# Mutating a minibinder against a bacterial pyrophosphokinase

The target, 2-amino-4-hydroxy-6-hydroxymethyldihydropteridine pyrophosphokinase: MTRVAFALGSNVGDRRAHLTAAAHALCGRLHRAAVSSLYETEPVGDVPQAPYLNAVVVGETGAGPSELADWIRSLEAAAGRIRTQRWGPRTLDVDVLLLGARTLEAAGLRIPHPRFRERAFVLEPLAEIAADWVDPETDLSVAGLLERLAPADRTEVVRVEAPEWAGAVPC

The 85-residue starting binder: GREVVERMLSQLTPEELALYKKMVKNNYARPYDDVENKYEGLIREYERIGDEEMVRIIEEEYEEEKEEMEEYYLRILFEYLERRR

The predicted pose of the binder on its target:
């Protein structure tokens, strides 16, 4: 069994419902699973696009990269990906952030995720439940990565008070 | 294309340019991931097998798609700015 972390995000439709379904499915496939609180990115003025709602799920798995890619594809298909524009909003995005101490590129996945180290919307939820986990590329803990973010970047993400979220995803 | 994107960017005030960058960062990071993953993956594969002509072709396609993406997001911003007048 290997530790794995997934990032979940949604910025169109019923964002909480999309994340709830994805987190629930992942918790059913992982051993010793845990899910973070919900985090929302700061709105950009009153531009009409909804901000991302984000969460992280962690656990242990025996799955390899091909199985993980199949899981992601299935989860995103189940969320009914809405394709109004090629680069438009997303009902659900699922990313693999970390898979133990592995560094690999296989099955359309690049692990660790190449851009998570600069993203408060990933690091805040990840640090909530996996602060001690180590990024094999930098040898920093998740907490250490979060401490490296500029303070302004960290304030662009707010933890959402959502009591129903904690009860809806029993890991 | 490139010329359209450059012209659109030149019409923004510094405050509007900052708003554009924040919009892209906060709302569209994951679509950017998809485009980067596609092209960077192809480039690495062709570099590994030594096909320099294909690397050049893929790099040109990558730049073209980035320009199309930027134009799409800039049009969203311009529509927003017009409504606020």
């Amino acid at each position: 069994m290997t530790r794995v972390a997934f990032a979940l995000g949604s910025n169109v439709g019923d964002r909480r419902a999309h994340l709830t379904a994805a987190a629930h499915a992942l918790c059913g496939r992982l051993h010793r699973a845990a899910v973070s609180s919900l985090y929302e990115t700061e709105p950009v003025g009153d531009v009409p696009q909804a901000p991302y709602l984000n969460a992280v799920v962690v656990g242990e798995t025996g799955a390899g990269p091909s199985e993980l890619a199949d899981w992601i594809r299935s989860l995103e298909a189940a969320a009914g990906r809405i394709r109004t524009q090629r680069w438009g909003p997303r009902t659900l995005d699922v990313d693999v952030l970390l898979l133990g101490a592995r560094t690999l590129e296989a099955a359309g996945l690049r692990i660790p995720h190449p851009r998570f180290r600069e993203r408060a919307f990933v690091l805040e939820p990840l640090a909530e439940i996996a602060a001690d986990w180590v990024d094999p590329e930098t040898d920093l803990s998740v907490a250490g990565l979060l401490e490296r973010l500029a303070p302004a970047d960290r304030t662009e993400v707010v933890r959402v008070e959502a009591p129903e979220w904690a009860g809806a995803v029993p890991c | 294309g490139r010329e359209v994107v450059e012209r659109m960017l030149s019409q923004l005030t510094p405050e509007e340019l900052a708003l554009y960058k924040k919009m892209v960062k906060n709302n569209y990071a994951r679509p950017y991931d998809d485009v980067e993953n596609k092209y960077e993956g192809l480039i690495r594969e062709y570099e590994r097998i030594g096909d320099e002509e294909m690397v050049r072709i893929i790099e040109e396609e990558y730049e073209e798609e980035k320009e199309e993406m930027e134009e799409y997001y800039l049009r969203i911003l311009f529509e927003y700015l017009e409504r606020r007048r």

The site combined acidic residues (Asp95, Glu105, Asp153, Glu156), arginines (Arg90, Arg110, Arg115, Arg119) and hydrophobic side chains (Val44, Val47, Trp87, Phe121). The binder's second helix ran across most of it, while the third lay mainly against target Trp87.

All structures and effects on binding were computed, not measured. Each mutant was built on the baseline, the best design up to that point.

## Asp33 to Asn and Glu68 to Asp

This mutant was predicted to bind far worse. In the baseline, binder Asp33 formed salt bridges with target Arg115 and Arg119, and Glu68 with Arg86. The mutant could not be placed reliably on the target, so neither the lost charge nor the shortened side chain could be singled out.

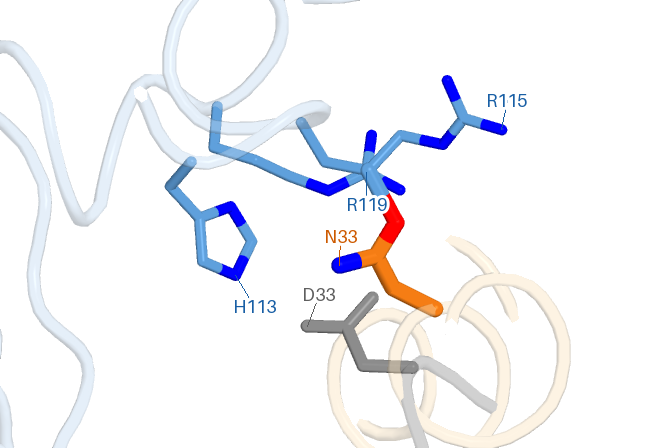
Asp33 to Asn near target His113, Arg115 and Arg119, with the old side chain gray, the new one orange and target residues blue. Only one of the repeated predictions is pictured each time, with dashes for its possible hydrogen bonds; the text counts only contacts that most of the models share.

## Pro31 to Ala and Gly41 to Tyr

The predicted effect was positive. Binder Pro31 had rested against target Trp87 and Arg90, which alanine only grazed. Gly41 had brushed target Glu105, and tyrosine found no consistent partner, so the contacts did not explain the gain. Replacing proline and glycine often steadies a helix, which may have helped. Both mutations entered the baseline.

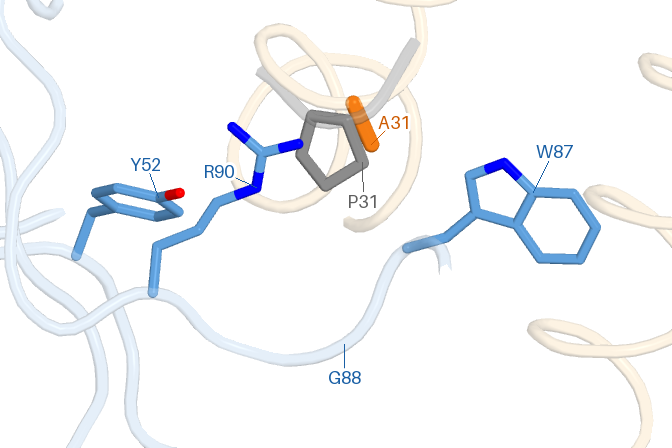
Pro31 to Ala near target Tyr52, Trp87, Gly88 and Arg90.

## Glu40 to Tyr

This mutant outperformed the baseline in silico. Binder Glu40 had formed a salt bridge with target Arg110. Tyrosine instead lay against both Arg110 and Glu105 and hydrogen-bonded to the latter, while binder Glu36 and Asn37 picked up polar contacts with Arg110. A neutral ring with a hydroxyl probably suited these oppositely charged neighbors. Tyr40 was carried forward.

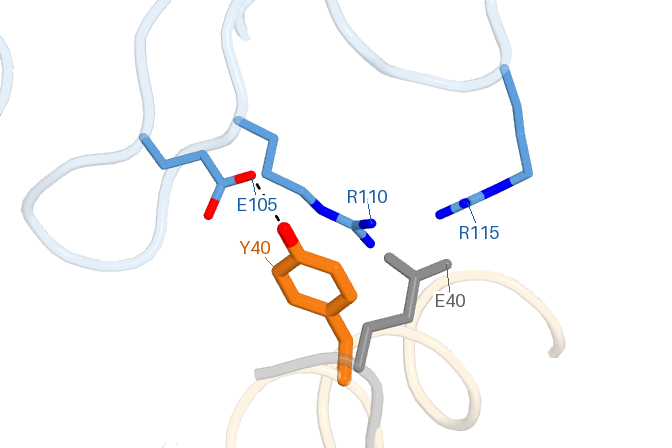
Glu40 to Tyr near target Glu105, Arg110 and Arg115.

## Ala29 to Tyr

The predicted effect was strongly negative. Like alanine, tyrosine touched target Phe121, and it also reached Tyr52 and hydrogen-bonded to Asn54. However, binder Arg30 lost its own contacts with Asn54 and Phe121, suggesting that the ring crowded out a useful neighbor.

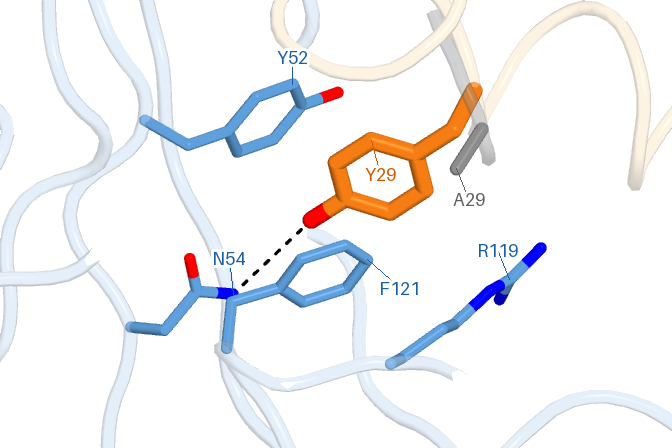
Ala29 to Tyr near target Tyr52, Asn54, Arg119 and Phe121.

## Ala31 to Tyr and Glu68 to Leu

The pair underperformed badly in silico. Where alanine had made little contact, Tyr31 pressed against target Trp87, Gly88 and Arg90, hydrogen-bonding to Asn11 and the Gly88 backbone. Leu68 touched Trp87 as glutamate had, but binder Tyr73 no longer lay against it. The added bulk may have disturbed this loop, though neither mutation was tested alone.

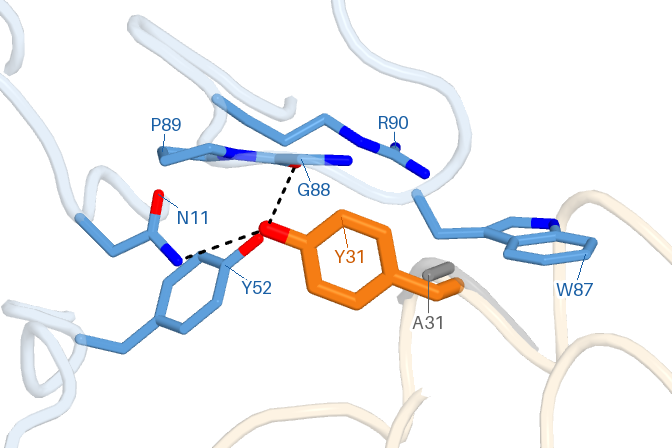
Ala31 to Tyr near target Asn11, Tyr52, Trp87 and Arg90.

## Asn26 to Tyr

The predicted effect was neutral. Binder Asn26 had touched target Thr41 and hydrogen-bonded to Glu156. Tyrosine still touched both, reached Phe121 and bonded instead to the Asp153 backbone. Elsewhere, binder Tyr41 lost a hydrogen bond it had by then acquired to the target's Gly108 backbone. Gains and losses seemed to cancel, and Asn26 stayed.

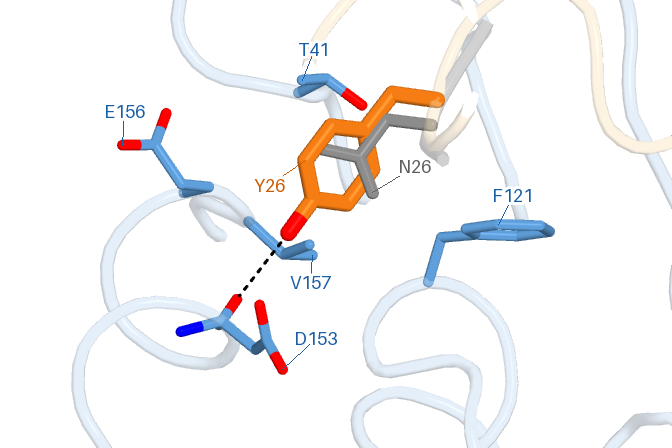
Asn26 to Tyr near target Thr41, Phe121, Asp153 and Glu156.

## Ala29 to Arg and Tyr80 to Val

Predicted binding was much worse. Binder Ala29 had sat against target Phe121, and Tyr80 against Gly45, Asp46 and Val47, but neither replacement held a lasting contact. Arginine may have been too large, as tyrosine seemed to be at 29, and valine too short, but their effects could not be separated.

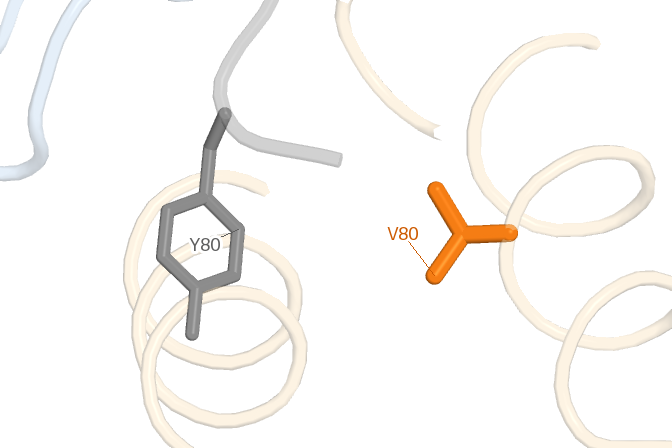
Tyr80 to Val, with the old binder overlaid on the new pose and no target residue near enough to draw.

## Asp33 to Gln

This single mutation had a large negative predicted effect. Glutamine touched target His113 and hydrogen-bonded to Arg119, but gave up aspartate's salt bridges to Arg115 and Arg119. Those apparently mattered more than relieving any repulsion from nearby target Asp95.

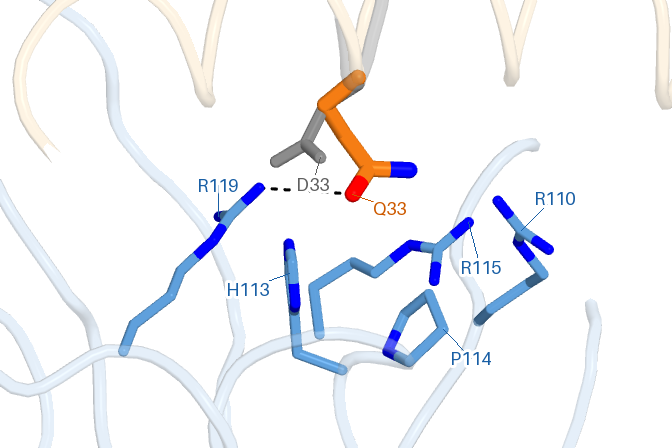
Asp33 to Gln near target His113, Arg115 and Arg119.

## Tyr72 to Phe and Tyr73 to Phe

The mutant performed about as well as the baseline in silico. Both rings still lay against target Trp87, and residue 72 still touched Gln85. Binder Tyr73's hydrogen bond to the Trp87 backbone disappeared, suggesting that the hydroxyls contributed little. The baseline kept its tyrosines.

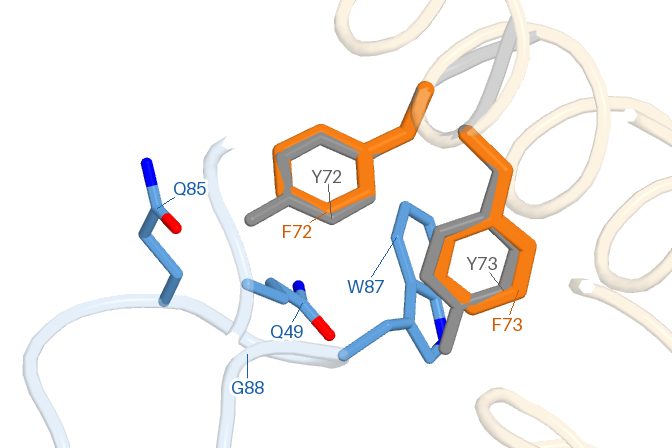
Tyr72 to Phe and Tyr73 to Phe near target Gln49, Gln85, Trp87 and Gly88.

## Arg30 to Glu and Glu65 to Gln

This combination was predicted to bind worse. Binder Arg30 had formed a salt bridge with target Asp95 and a hydrogen bond with Asn54. Glutamate lost both and put negative charge beside Asp93 and Asp95, a plausible penalty. Residue 65 also traded its hydrogen bond from target Trp87 to Arg86, which may have contributed.

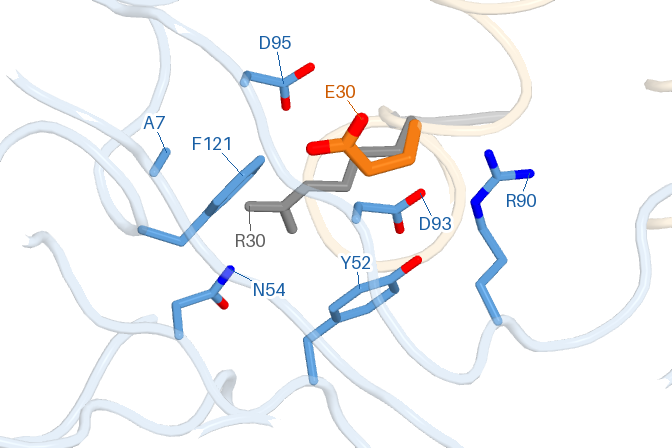
Arg30 to Glu near target Tyr52, Asn54, Asp93 and Asp95.

## Tyr40 to Arg

Arginine underperformed in silico. It touched target Glu105 and Arg110, as tyrosine had, and formed a salt bridge with Glu105. But it also brought positive charge close to Arg110, so pairing with one neighbor probably meant repelling the other.

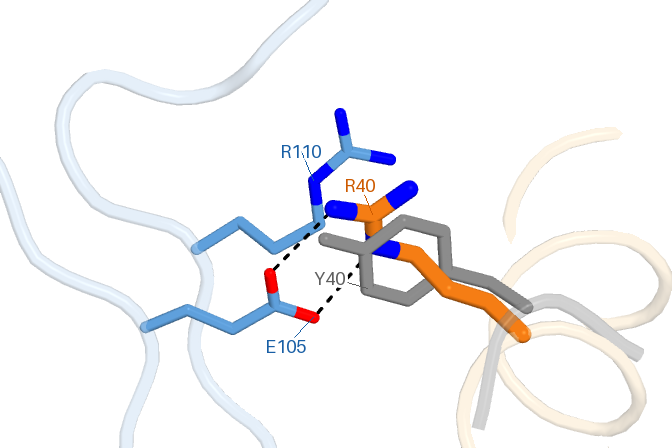
Tyr40 to Arg near target Glu105 and Arg110.

## Asp33 to Glu

The predicted effect was sharply negative. Glutamate kept the salt bridge to target Arg119 and hydrogen-bonded to His113, but lost Arg115, as glutamine had. Since the charge was unchanged, aspartate's shorter reach appeared to matter too.

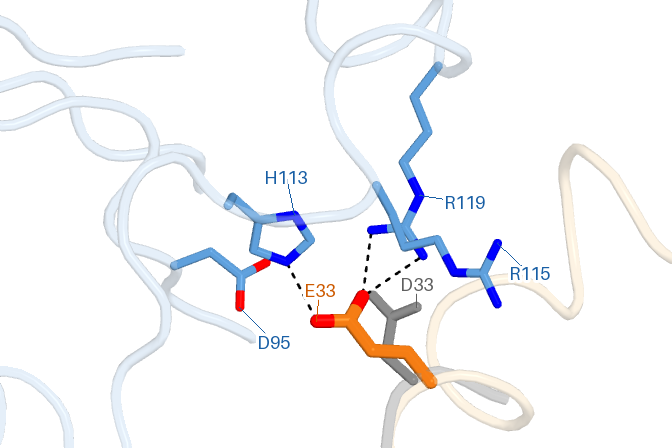
Asp33 to Glu near target Asp95, His113, Arg115 and Arg119.

## Arg30 to Thr

The threonine mutant was predicted to bind worse. It hydrogen-bonded to target Asp93 but missed arginine's other partners, Tyr52, Asn54, Asp95 and Phe121. With no repulsive charge introduced, this suggested that arginine's length and positive charge were themselves useful.

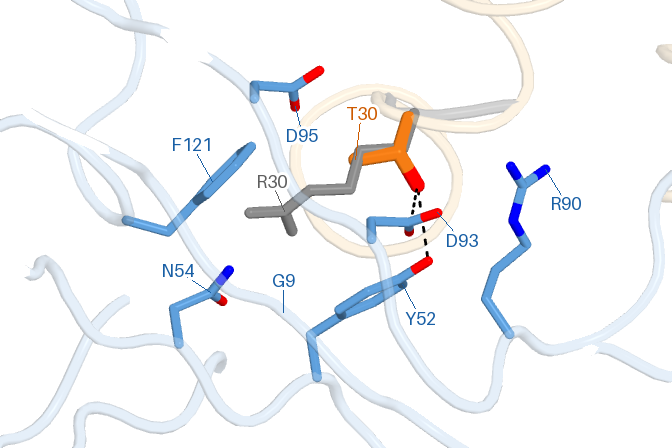
Arg30 to Thr near target Tyr52, Asn54, Asp93, Asp95 and Phe121.

## Tyr40 to Gln

This mutant underperformed by a wide margin in silico. Glutamine kept no stable hold on target Glu105 or Arg110, and more distant contacts also slipped, including binder Met23 against target Val47. Polarity alone apparently could not replace the ring.

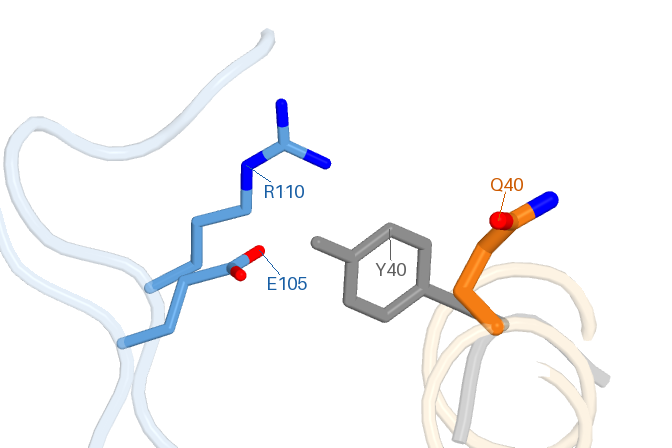
Tyr40 to Gln near target Glu105 and Arg110.

## Tyr40 to Asp and Tyr73 to Phe

The predicted effect was negative. Asp40 formed a salt bridge with target Arg110 but did not engage Glu105, and binder Glu36 and Asn37 lost Arg110. Phe73 no longer stayed against target Trp87. Because Phe73 had been tolerated alongside Phe72, Asp40 was the likelier cause, though it was not isolated.

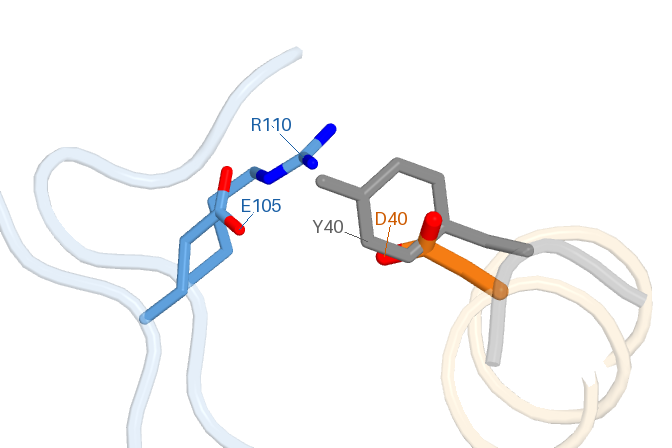
Tyr40 to Asp near target Glu105 and Arg110.

## Lys25 to Tyr

Predicted binding was worse. Binder Lys25 had formed salt bridges with target Asp153 and Glu156. Tyrosine instead touched Phe121 and hydrogen-bonded to the Glu118 backbone, while binder Asn26 lost Thr41 and Glu156. This acidic patch seemed to prefer a positive partner.

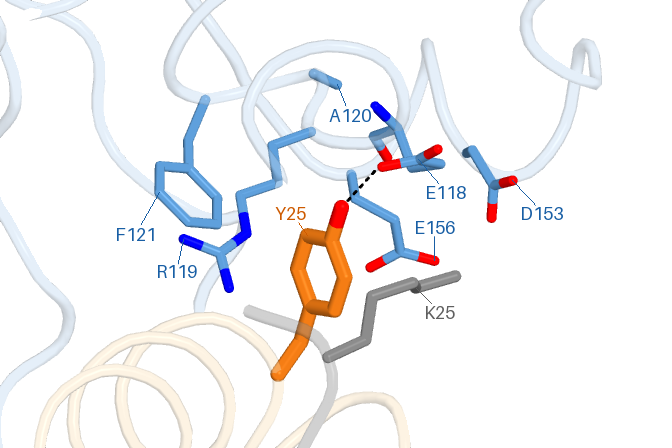
Lys25 to Tyr near target Glu118, Phe121, Asp153 and Glu156.

## The final design

The best design combined Pro31 to Ala, Glu40 to Tyr and Gly41 to Tyr. It was predicted to bind far better than the start, with a confidently modelled interface.

Its sequence: GREVVERMLSQLTPEELALYKKMVKNNYARAYDDVENKYYYLIREYERIGDEEMVRIIEEEYEEEKEEMEEYYLRILFEYLERRR

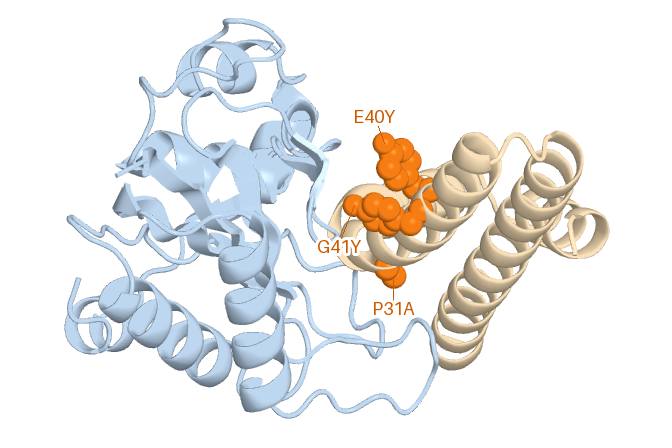
The final complex, with the target pale blue, the binder pale orange and the mutated side chains as orange spheres.

## What this target wants from a binder

The predictions favor a second helix that matches the site's charges: Lys25 toward target Asp153 and Glu156, Arg30 toward Asp95, and Asp33 toward Arg115 and Arg119. At binder position 33, even glutamate was a poor substitute. At position 40, where target Glu105 and Arg110 meet, they favor tyrosine over the charged and amide side chains tried. Ala31 and Tyr41 are favored as a pair, with their separate contributions unknown.

On the third helix, aromatic rings at 72 and 73 covered target Trp87, seemingly without needing hydroxyls. Tyr80 lay against the loop from Gly45 to Val47, though its importance was not tested alone.

The predictions argue against bulk at binder position 29 and possibly 31, and against removing well-placed charges. New contacts did not guarantee better predicted binding, particularly when neighboring residues lost theirs.